The starting design is a nanobody modelled against a DUF3558 domain-containing protein from Streptomyces, lying across the target's strands and the loops and helices beside them. All structures and outcomes here are computed, and none has been tested in the laboratory.

Target sequence: MLVADGSQAKPLRALTALCAVLAFGVGCGDGQGDFSFDASSVKATLPDSAVVPGWDETVAPVAYPLEKAKELAVARCDGDGSCENVRYVGMSGVRRHDKPWVSFYVMTYDDPTAADAAYGTVWKAWQAQVPGRPALSLGEIGDRNDAVMGESVSMVKGAKSVLIQARVGSAIMLTTGESGADVRMDPALLKKLATVFAERAGQVQDSEQPSSAPAS

Starting nanobody: QVQLVETGGGLVQAGGSLRLSCVASGGLSDLSEVGWFRQAPGKERDFVAGINLMHGPTYYQDSVKGRFTISRDNAKNTVYLQMNSLKPEDTAVYYCKAIKRPVLGNPRVTSVWGRGTLVTVSS

Predicted complex (target, then binder):
Amino acid sequence: MLVADGSQAKPLRALTALCAVLAFGVGCGDGQGDFSFDASSVKATLPDSAVVPGWDETVAPVAYPLEKAKELAVARCDGDGSCENVRYVGMSGVRRHDKPWVSFYVMTYDDPTAADAAYGTVWKAWQAQVPGRPALSLGEIGDRNDAVMGESVSMVKGAKSVLIQARVGSAIMLTTGESGADVRMDPALLKKLATVFAERAGQVQDSEQPSSAPAS
Amino acid sequence: QVQLVETGGGLVQAGGSLRLSCVASGGLSDLSEVGWFRQAPGKERDFVAGINLMHGPTYYQDSVKGRFTISRDNAKNTVYLQMNSLKPEDTAVYYCKAIKRPVLGNPRVTSVWGRGTLVTVSS
Repeated sequence: MLVADGSQAKPLRALTALCAVLAFGVGCGDGQGDFSFDASSVKATLPDSAVVPGWDETVAPVAYPLEKAKELAVARCDGDGSCENVRYVGMSGVRRHDKPWVSFYVMTYDDPTAADAAYGTVWKAWQAQVPGRPALSLGEIGDRNDAVMGESVSMVKGAKSVLIQARVGSAIMLTTGESGADVRMDPALLKKLATVFAERAGQVQDSEQPSSAPAS
Repeated sequence: QVQLVETGGGLVQAGGSLRLSCVASGGLSDLSEVGWFRQAPGKERDFVAGINLMHGPTYYQDSVKGRFTISRDNAKNTVYLQMNSLKPEDTAVYYCKAIKRPVLGNPRVTSVWGRGTLVTVSS
């Protein structure tokens, strides 16, 4: 009398991995693959004074759908392709009198492929504001990054600019630093702030609470 | 399209005061910086004072520090230059300049000039 049922189906179903999603339909945490930004989550990526204790918020974090951002003059699209497929935009800013003043910008897309496809066009448009050298090598920030330092377009002579662009998943982020002639530019500080920005963007897209840890 | 109109120029005696106004059509929200320049006869146009509208710093040429003050009124879309303790060497045409704010989608920085207002400081 033999029971011919070799029920090893559980391991076979586990190898197909399909049952893990179906078997745990409630609690299958695959939200990272389906993450979609909204105004609240874009706003949550943006650094504020918590990451720079003792600094002032010159622009509190704000975020809008692209069409509303255009109405509010937070974004402007002039046919250079830099707004193509953008869904949300956001910005924030911080300042202390003896430090470069810093602005944070974010643009979001439907998915990482759309963001990566737009990256070069967005960077080309931004870096044109700071045509000088040298380029900055910042190591690992986000999935992709580029940076430059040069003369500012400010009417204040001797002003310097640092621009740092990074992509994390479906978001392109810019961290900009400006200094007047009386404040030395600090690219290392801007790198730390851009790193915090990228970490927060990753946390938001992983459905985690973004860190408020100081950039120190 | 932003246009700048300067007002408040005129004739004033040395030691006197004058307030220039730069009214920005379309408002100040699209601007990152506004500044004042001046051009005396036979001279180049020189920077006088500026304000960063995003982060707040103000800047002054050394010769006007303590005498001139730049400020803004967002409700009136106006940037002011208060000029105190005026000297004959302050005689010039004063121009307002604005730099458009870089924004997502259009990071290009462009600038506009006003038409100028004459300030004459007599001895």

Numbering runs sequentially along each chain, without an antibody scheme. The nanobody's CDR3 makes the broadest contact: Val103 lies along target residues Val74 to Arg76, and Leu104 rests against target Val89, Tyr105 and Met107. In CDR2, His55 and Pro57 meet target Trp101. Binder residues Glu33, Phe37, Phe47, Lys97 and Ile99 surround target Met155. This design is the first baseline, and each mutant is made from, and compared with, the best design so far.

What does G35L + R108K do?

Prediction: This mutant is expected to be a much weaker binder. In the baseline, Gly35 only grazes target Met155, as Arg108 does target Ala125 and Gln129. The mutant cannot be placed reliably, so its contacts are unknown. Leucine may crowd the space around target Met155, though the edits cannot be separated. Neither is kept.

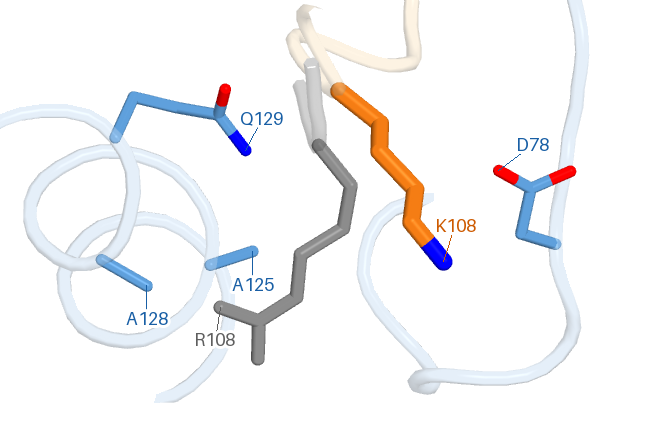
R108K near target Asp78, Ala125, Ala128 and Gln129, with the old side chain gray, the new one orange and target residues blue. Throughout, dashed lines are the polar contacts of just the one model drawn; the text goes by what most predictions agree on, which may be fewer bonds.

How does P57F + Y59R fare?

Prediction: A weaker binder is expected, and the baseline stands. In CDR2, Pro57 rests on target Trp101 and Tyr59 on target Val156. No dependable pose emerges for the mutant, but a bulkier ring and a charged arginine may fit these nonpolar contacts poorly.

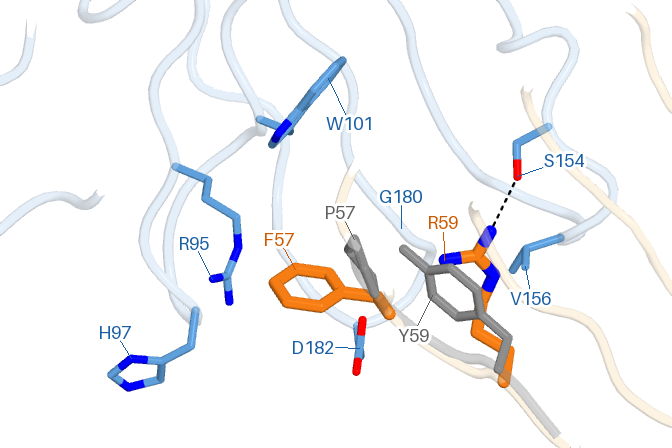
P57F + Y59R, with target residues including Arg95, Trp101 and Val156.

What about Y59Q + G105S?

Prediction: The pair is expected to give a weaker binder and is dropped. The baseline's Tyr59 touches target Val156, and its Gly105 backbone hydrogen-bonds to target Ser82. The mutant's placement is uncertain, so either the missing ring or the added side chain could be responsible.

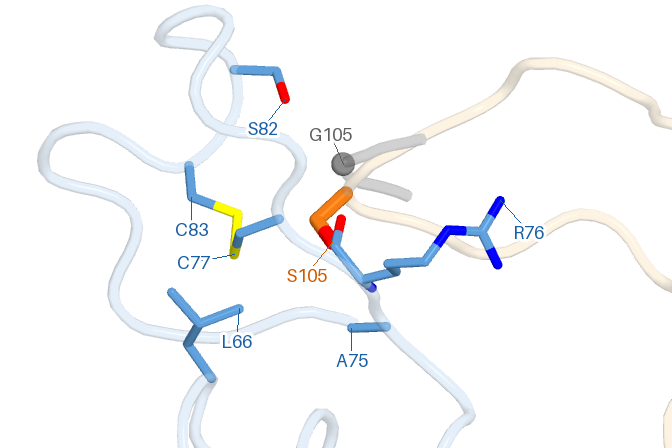
G105S near target Arg76, Cys77, Ser82 and Cys83.

What happens with P102Y + V103I?

Prediction: This mutant is expected to be a stronger binder. Binder position 102 trades contact with target Trp126 for Arg76. Where Val103 lies along target Val74 to Arg76, Ile103 keeps Val74 and reaches the target's strand residues Val89, Met91 and Tyr105. The larger side chain plausibly fills this hydrophobic patch better, although neither edit is tried alone. Elsewhere, binder Asn52 gains target Trp101, while binder Arg101 loses its hydrogen bond to target Ala73. Both edits enter the baseline.

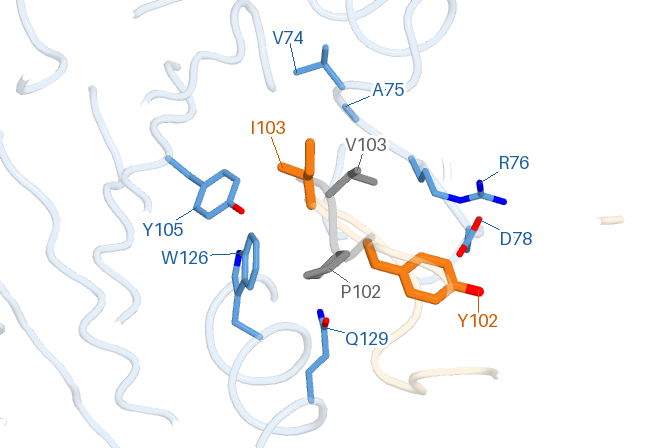
P102Y + V103I, with target Val74, Arg76, Tyr105 and Trp126.

How does P57D + I103N compare?

Prediction: It is expected to be a weaker binder and is set aside. Binder Asp57 forms a salt bridge with target Arg95, replacing proline's packing against Arg95 and Trp101. Asn103 retains only target Met91 from isoleucine's patch. The pose shifts, and binder His55 loses its hydrogen bond to target Thr58. The new charge pair apparently cannot make up for these losses.

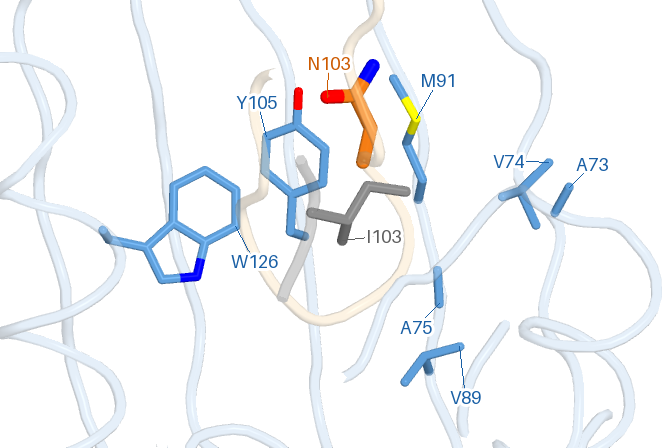
I103N among target Val74, Val89, Met91 and Tyr105.

What follows from G35D + I103P?

Prediction: A much weaker binder is expected, so neither edit stays. There is no trustworthy pose to inspect. Aspartate at binder position 35 would put a charge beside target Met155. Proline at 103 would remove a backbone NH and probably much of isoleucine's reach into the hydrophobic patch.

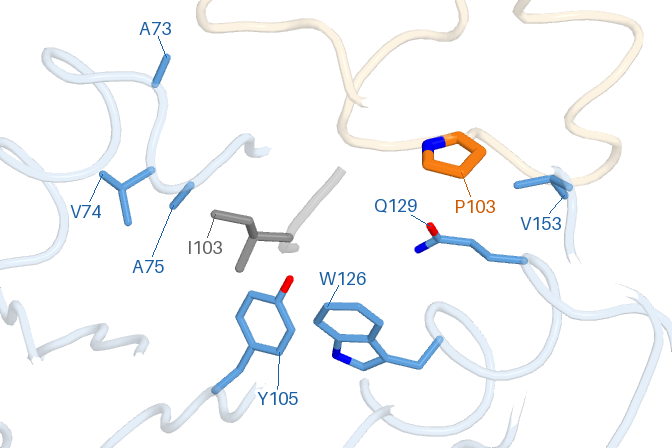
I103P laid onto the baseline's pose, near target Val74, Tyr105 and Trp126.

What is the effect of K97Y + Y102D?

Prediction: This mutant is expected to be a far weaker binder, leaving the baseline unchanged. Binder Lys97 normally lies against target Met155, and Tyr102 against target Arg76. Although aspartate could in principle pair with that arginine, the mutant has no reliable pose, and contacts cannot settle the cause.

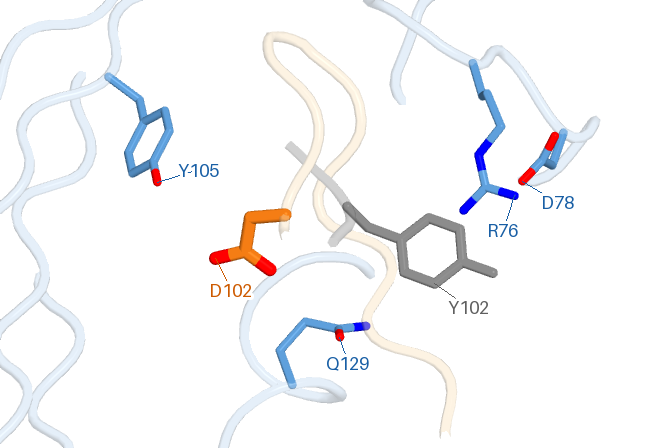
Y102D with target Arg76, Asp78, Tyr105 and Gln129.

Where does I99L + V109L lead?

Prediction: Binding is expected to be about as strong as before, and the edits are not kept. Binder Leu99 holds target Met155 but lets go of Ser154. Leu109 leaves valine's partners, target Gln129 and Val153, and merely brushes Arg76. New contacts, such as binder Ile103 with target Tyr64, may offset the losses.

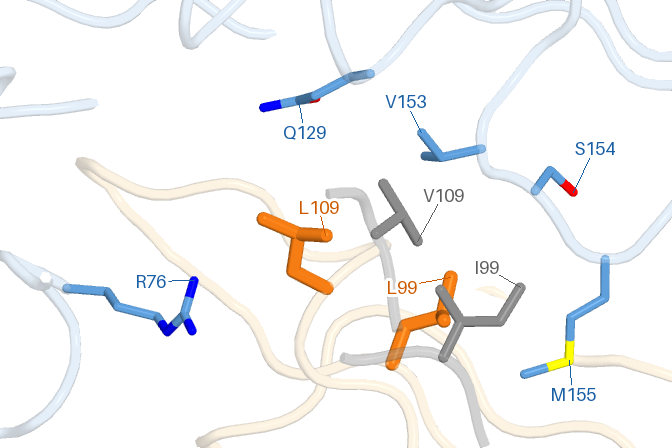
I99L + V109L near target Arg76, Gln129 and Val153 to Met155.

What does S29F + N106Y do?

Prediction: The result is expected to be a stronger binder and becomes the baseline. Binder Asn106 only skims target Asp78 and Asp80, whereas Tyr106 settles against target Asp80 and Ala125, spanning a loop and a helix. Binder position 29 has no steady contact before or after. That makes the tyrosine the likelier contributor, though its effect is not isolated.

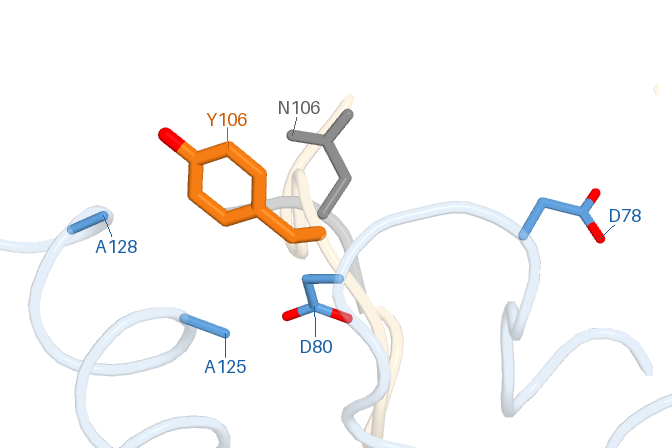
N106Y beside target Asp78, Asp80, Ala125 and Ala128.

How does V34M + L104I fare?

Prediction: A weaker binder is expected, and both edits are discarded. Binder Ile104 preserves most of leucine's contacts, including the backbone hydrogen bond with target Arg76, but misses target Val86. Its neighbour Ile103 loses a backbone hydrogen bond to target Trp126. Binder position 34 hardly meets target Met155 either way, suggesting that the branching at 104 matters.

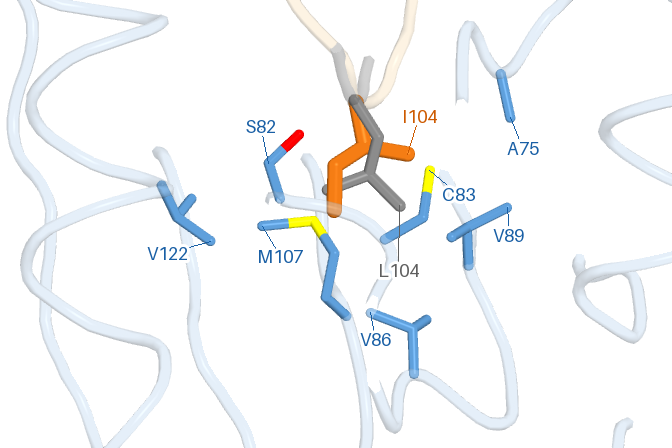
L104I among target Ala75, Ser82, Cys83, Val86 and Met107.

What about I99P + G105P?

Prediction: This mutant is expected to be a much weaker binder and goes no further. The baseline's Ile99 contacts target Ser154 and Met155, and Gly105 hydrogen-bonds to target Ser82. The mutant cannot be positioned with confidence. Prolines restrict the backbone and lack an NH, so they may distort CDR3.

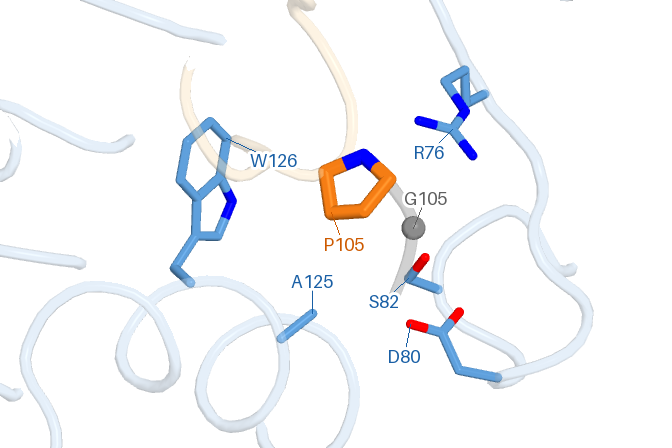
G105P near target Arg76, Asp80, Ser82 and Trp126.

What happens with Y59L + Y102L?

Prediction: The expectation is a much weaker binder, so both tyrosines stay. Binder Leu59 keeps target Val156 but loses Trp101. Leu102 touches only target Val74 and Arg76, where tyrosine covers the whole stretch from Ala73 to Arg76. Broad, flat rings seem to cover these surfaces better than leucine can.

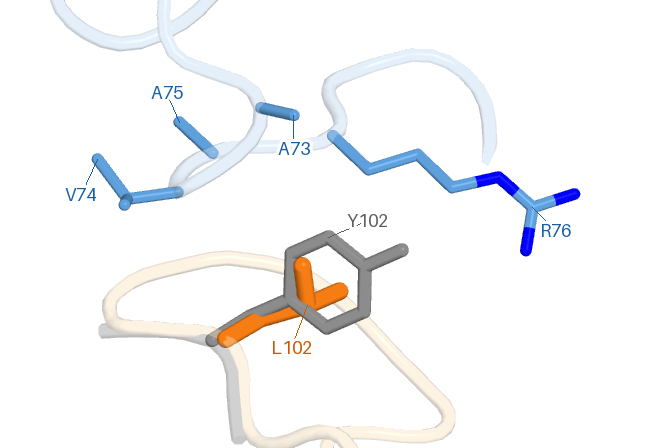
Y102L alongside target Ala73 to Arg76.

How does R101S + G105E compare?

Prediction: It is expected to be a far weaker binder and is not adopted. Binder Ser101 gives up arginine's faint contact with target Ser152 to Ser154. Glu105 makes a salt bridge with target Arg76, but sits near negatively charged target Asp78 and lacks glycine's backbone bond to Ser82. Repulsion and the lost bond may outweigh the salt bridge.

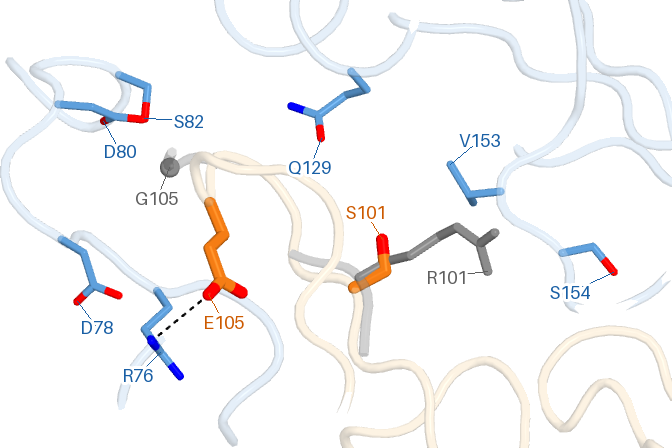
R101S + G105E, with target Arg76, Asp78, Ser82 and Val153.

What follows from P57S + G105N?

Prediction: A much weaker binder is expected, and the baseline holds. The edits replace Pro57, which rests on target Arg95 and Trp101, and Gly105, which bonds to target Ser82. Without a credible pose, lost packing and a crowded CDR3 turn remain only possibilities.

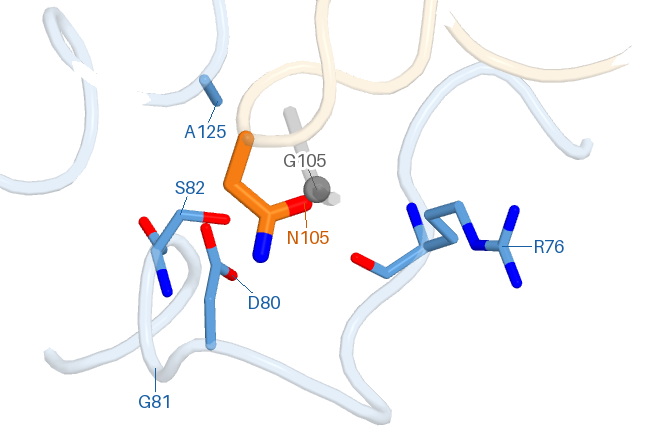
G105N laid onto the baseline's pose, near target Arg76, Asp80 and Ser82.

What is the effect of V34S + Y59I?

Prediction: This pair is expected to make a weaker binder and is dropped. Binder position 34 stays at the fringe of target Met155. Ile59, like leucine before it, keeps target Val156 and loses Trp101, while binder His55 loses its hydrogen bond to target Thr58. Tyrosine may help seat CDR2 as a whole.

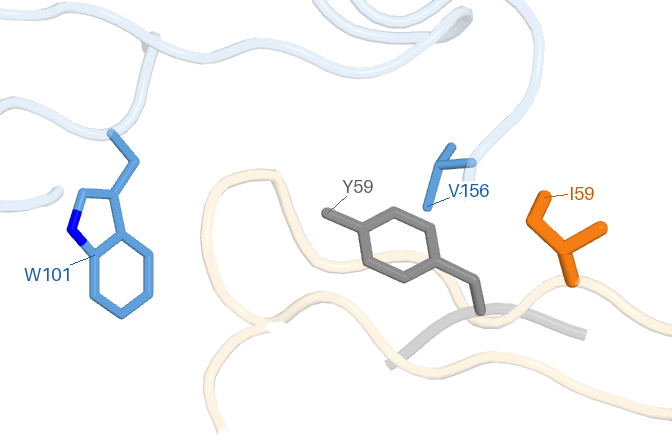
Y59I with target Trp101 and Val156.

Where does H55T + V109I lead?

Prediction: The mutant is expected to be a weaker binder, so neither edit is retained. Binder His55 hydrogen-bonds to target Thr58 and Ser103 and lies against Gly93 and Trp101, but the shorter threonine scarcely reaches Thr58 and Trp101. Binder Ile109 keeps target Val153 and adds Gln129, apparently too little to compensate.

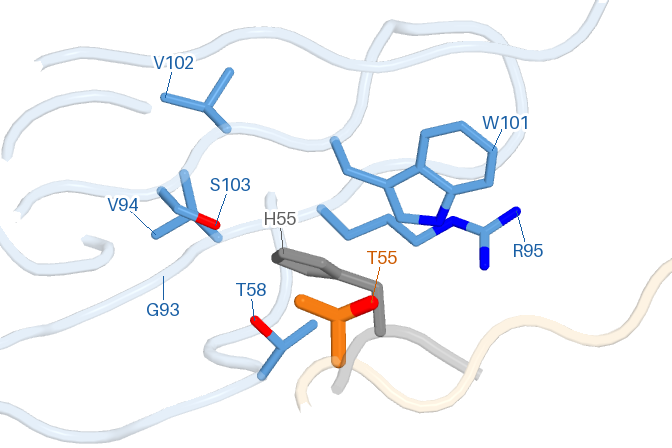
H55T among target Thr58, Gly93, Arg95, Trp101 and Ser103.

What does D30W + P107Y do?

Prediction: A binder of about equal strength is expected, and the baseline stays. Binder Asp30 only brushes target Leu72 and Ala73, whereas Trp30 lies against target Tyr64 and Met91. However, Tyr107 lacks proline's backbone hydrogen bond to target Arg76, and binder Tyr106 loses target Ala125. Gains and losses may cancel.

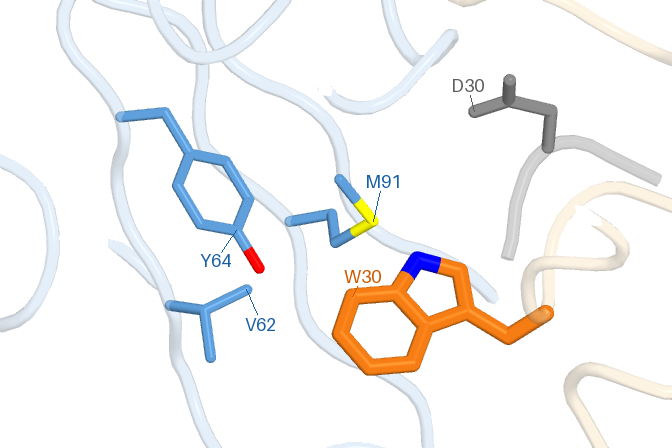
D30W near target Val62, Tyr64 and Met91, with the old binder laid onto the new pose.

How does K100R + R101F fare?

Prediction: This mutant is expected to be a stronger binder, and both edits are kept. Binder Arg100 preserves lysine's hydrogen bond to the backbone of target Ala73, though not its packing there. Phe101 rests on target Val153, which arginine only grazes, plausibly a better match for a nonpolar side chain. Binder Leu31, Glu33 and Arg108 also gain packing with target Val74, Met155 and Ala125, respectively, so the benefit may be shared.

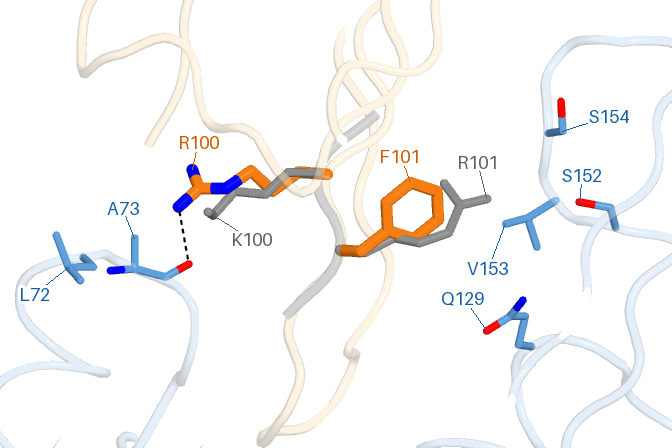
K100R + R101F, with target Ala73, Gln129 and Val153.

The best design overall carries S29F + K100R + R101F + P102Y + V103I + N106Y. It is expected to be a much stronger binder than the starting nanobody, and its interface is modelled with confidence.

Final sequence: QVQLVETGGGLVQAGGSLRLSCVASGGLFDLSEVGWFRQAPGKERDFVAGINLMHGPTYYQDSVKGRFTISRDNAKNTVYLQMNSLKPEDTAVYYCKAIRFYILGYPRVTSVWGRGTLVTVSS

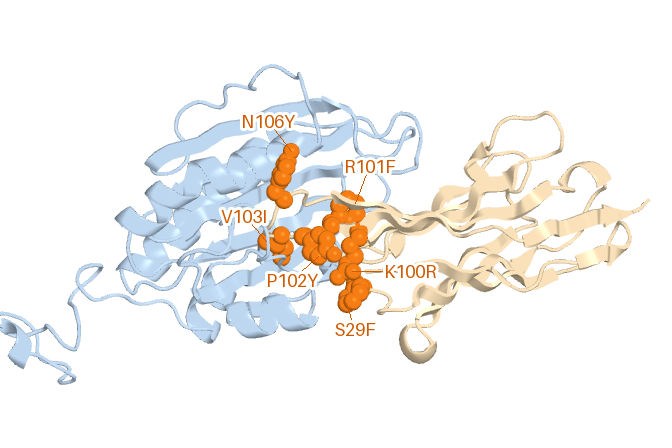
The final complex, with the target pale blue, the binder pale orange and side chains that differ from the start as orange spheres.

For this target, the predictions favor a CDR3 rich in aromatic and hydrophobic side chains, though paired edits make each single preference an inference. Binder Phe101, Tyr102 and Tyr106 lay rings against target Val153, the Ala73 to Arg76 loop, and Asp80 and Ala125, respectively. Ile103 and Leu104 fill the nonpolar surface around target Val86, Val89, Met91 and Met107, while their backbones pair with target Val74 and Arg76. Glycine is favored at binder position 105, since every mutant replacing it is predicted to be weaker.

In CDR2, the predictions favor keeping His55 for its hydrogen bonds, with Pro57 and an aromatic Tyr59 against target Trp101. They also favor preserving the pocket around target Met155, formed by binder Glu33, Phe37, Phe47, Lys97 and an aliphatic residue at 99, with a small Gly35 nearby. They argue against new prolines in CDR3, aliphatic replacements for Tyr59 or Tyr102, and salt bridges gained at the cost of packing or backbone hydrogen bonds.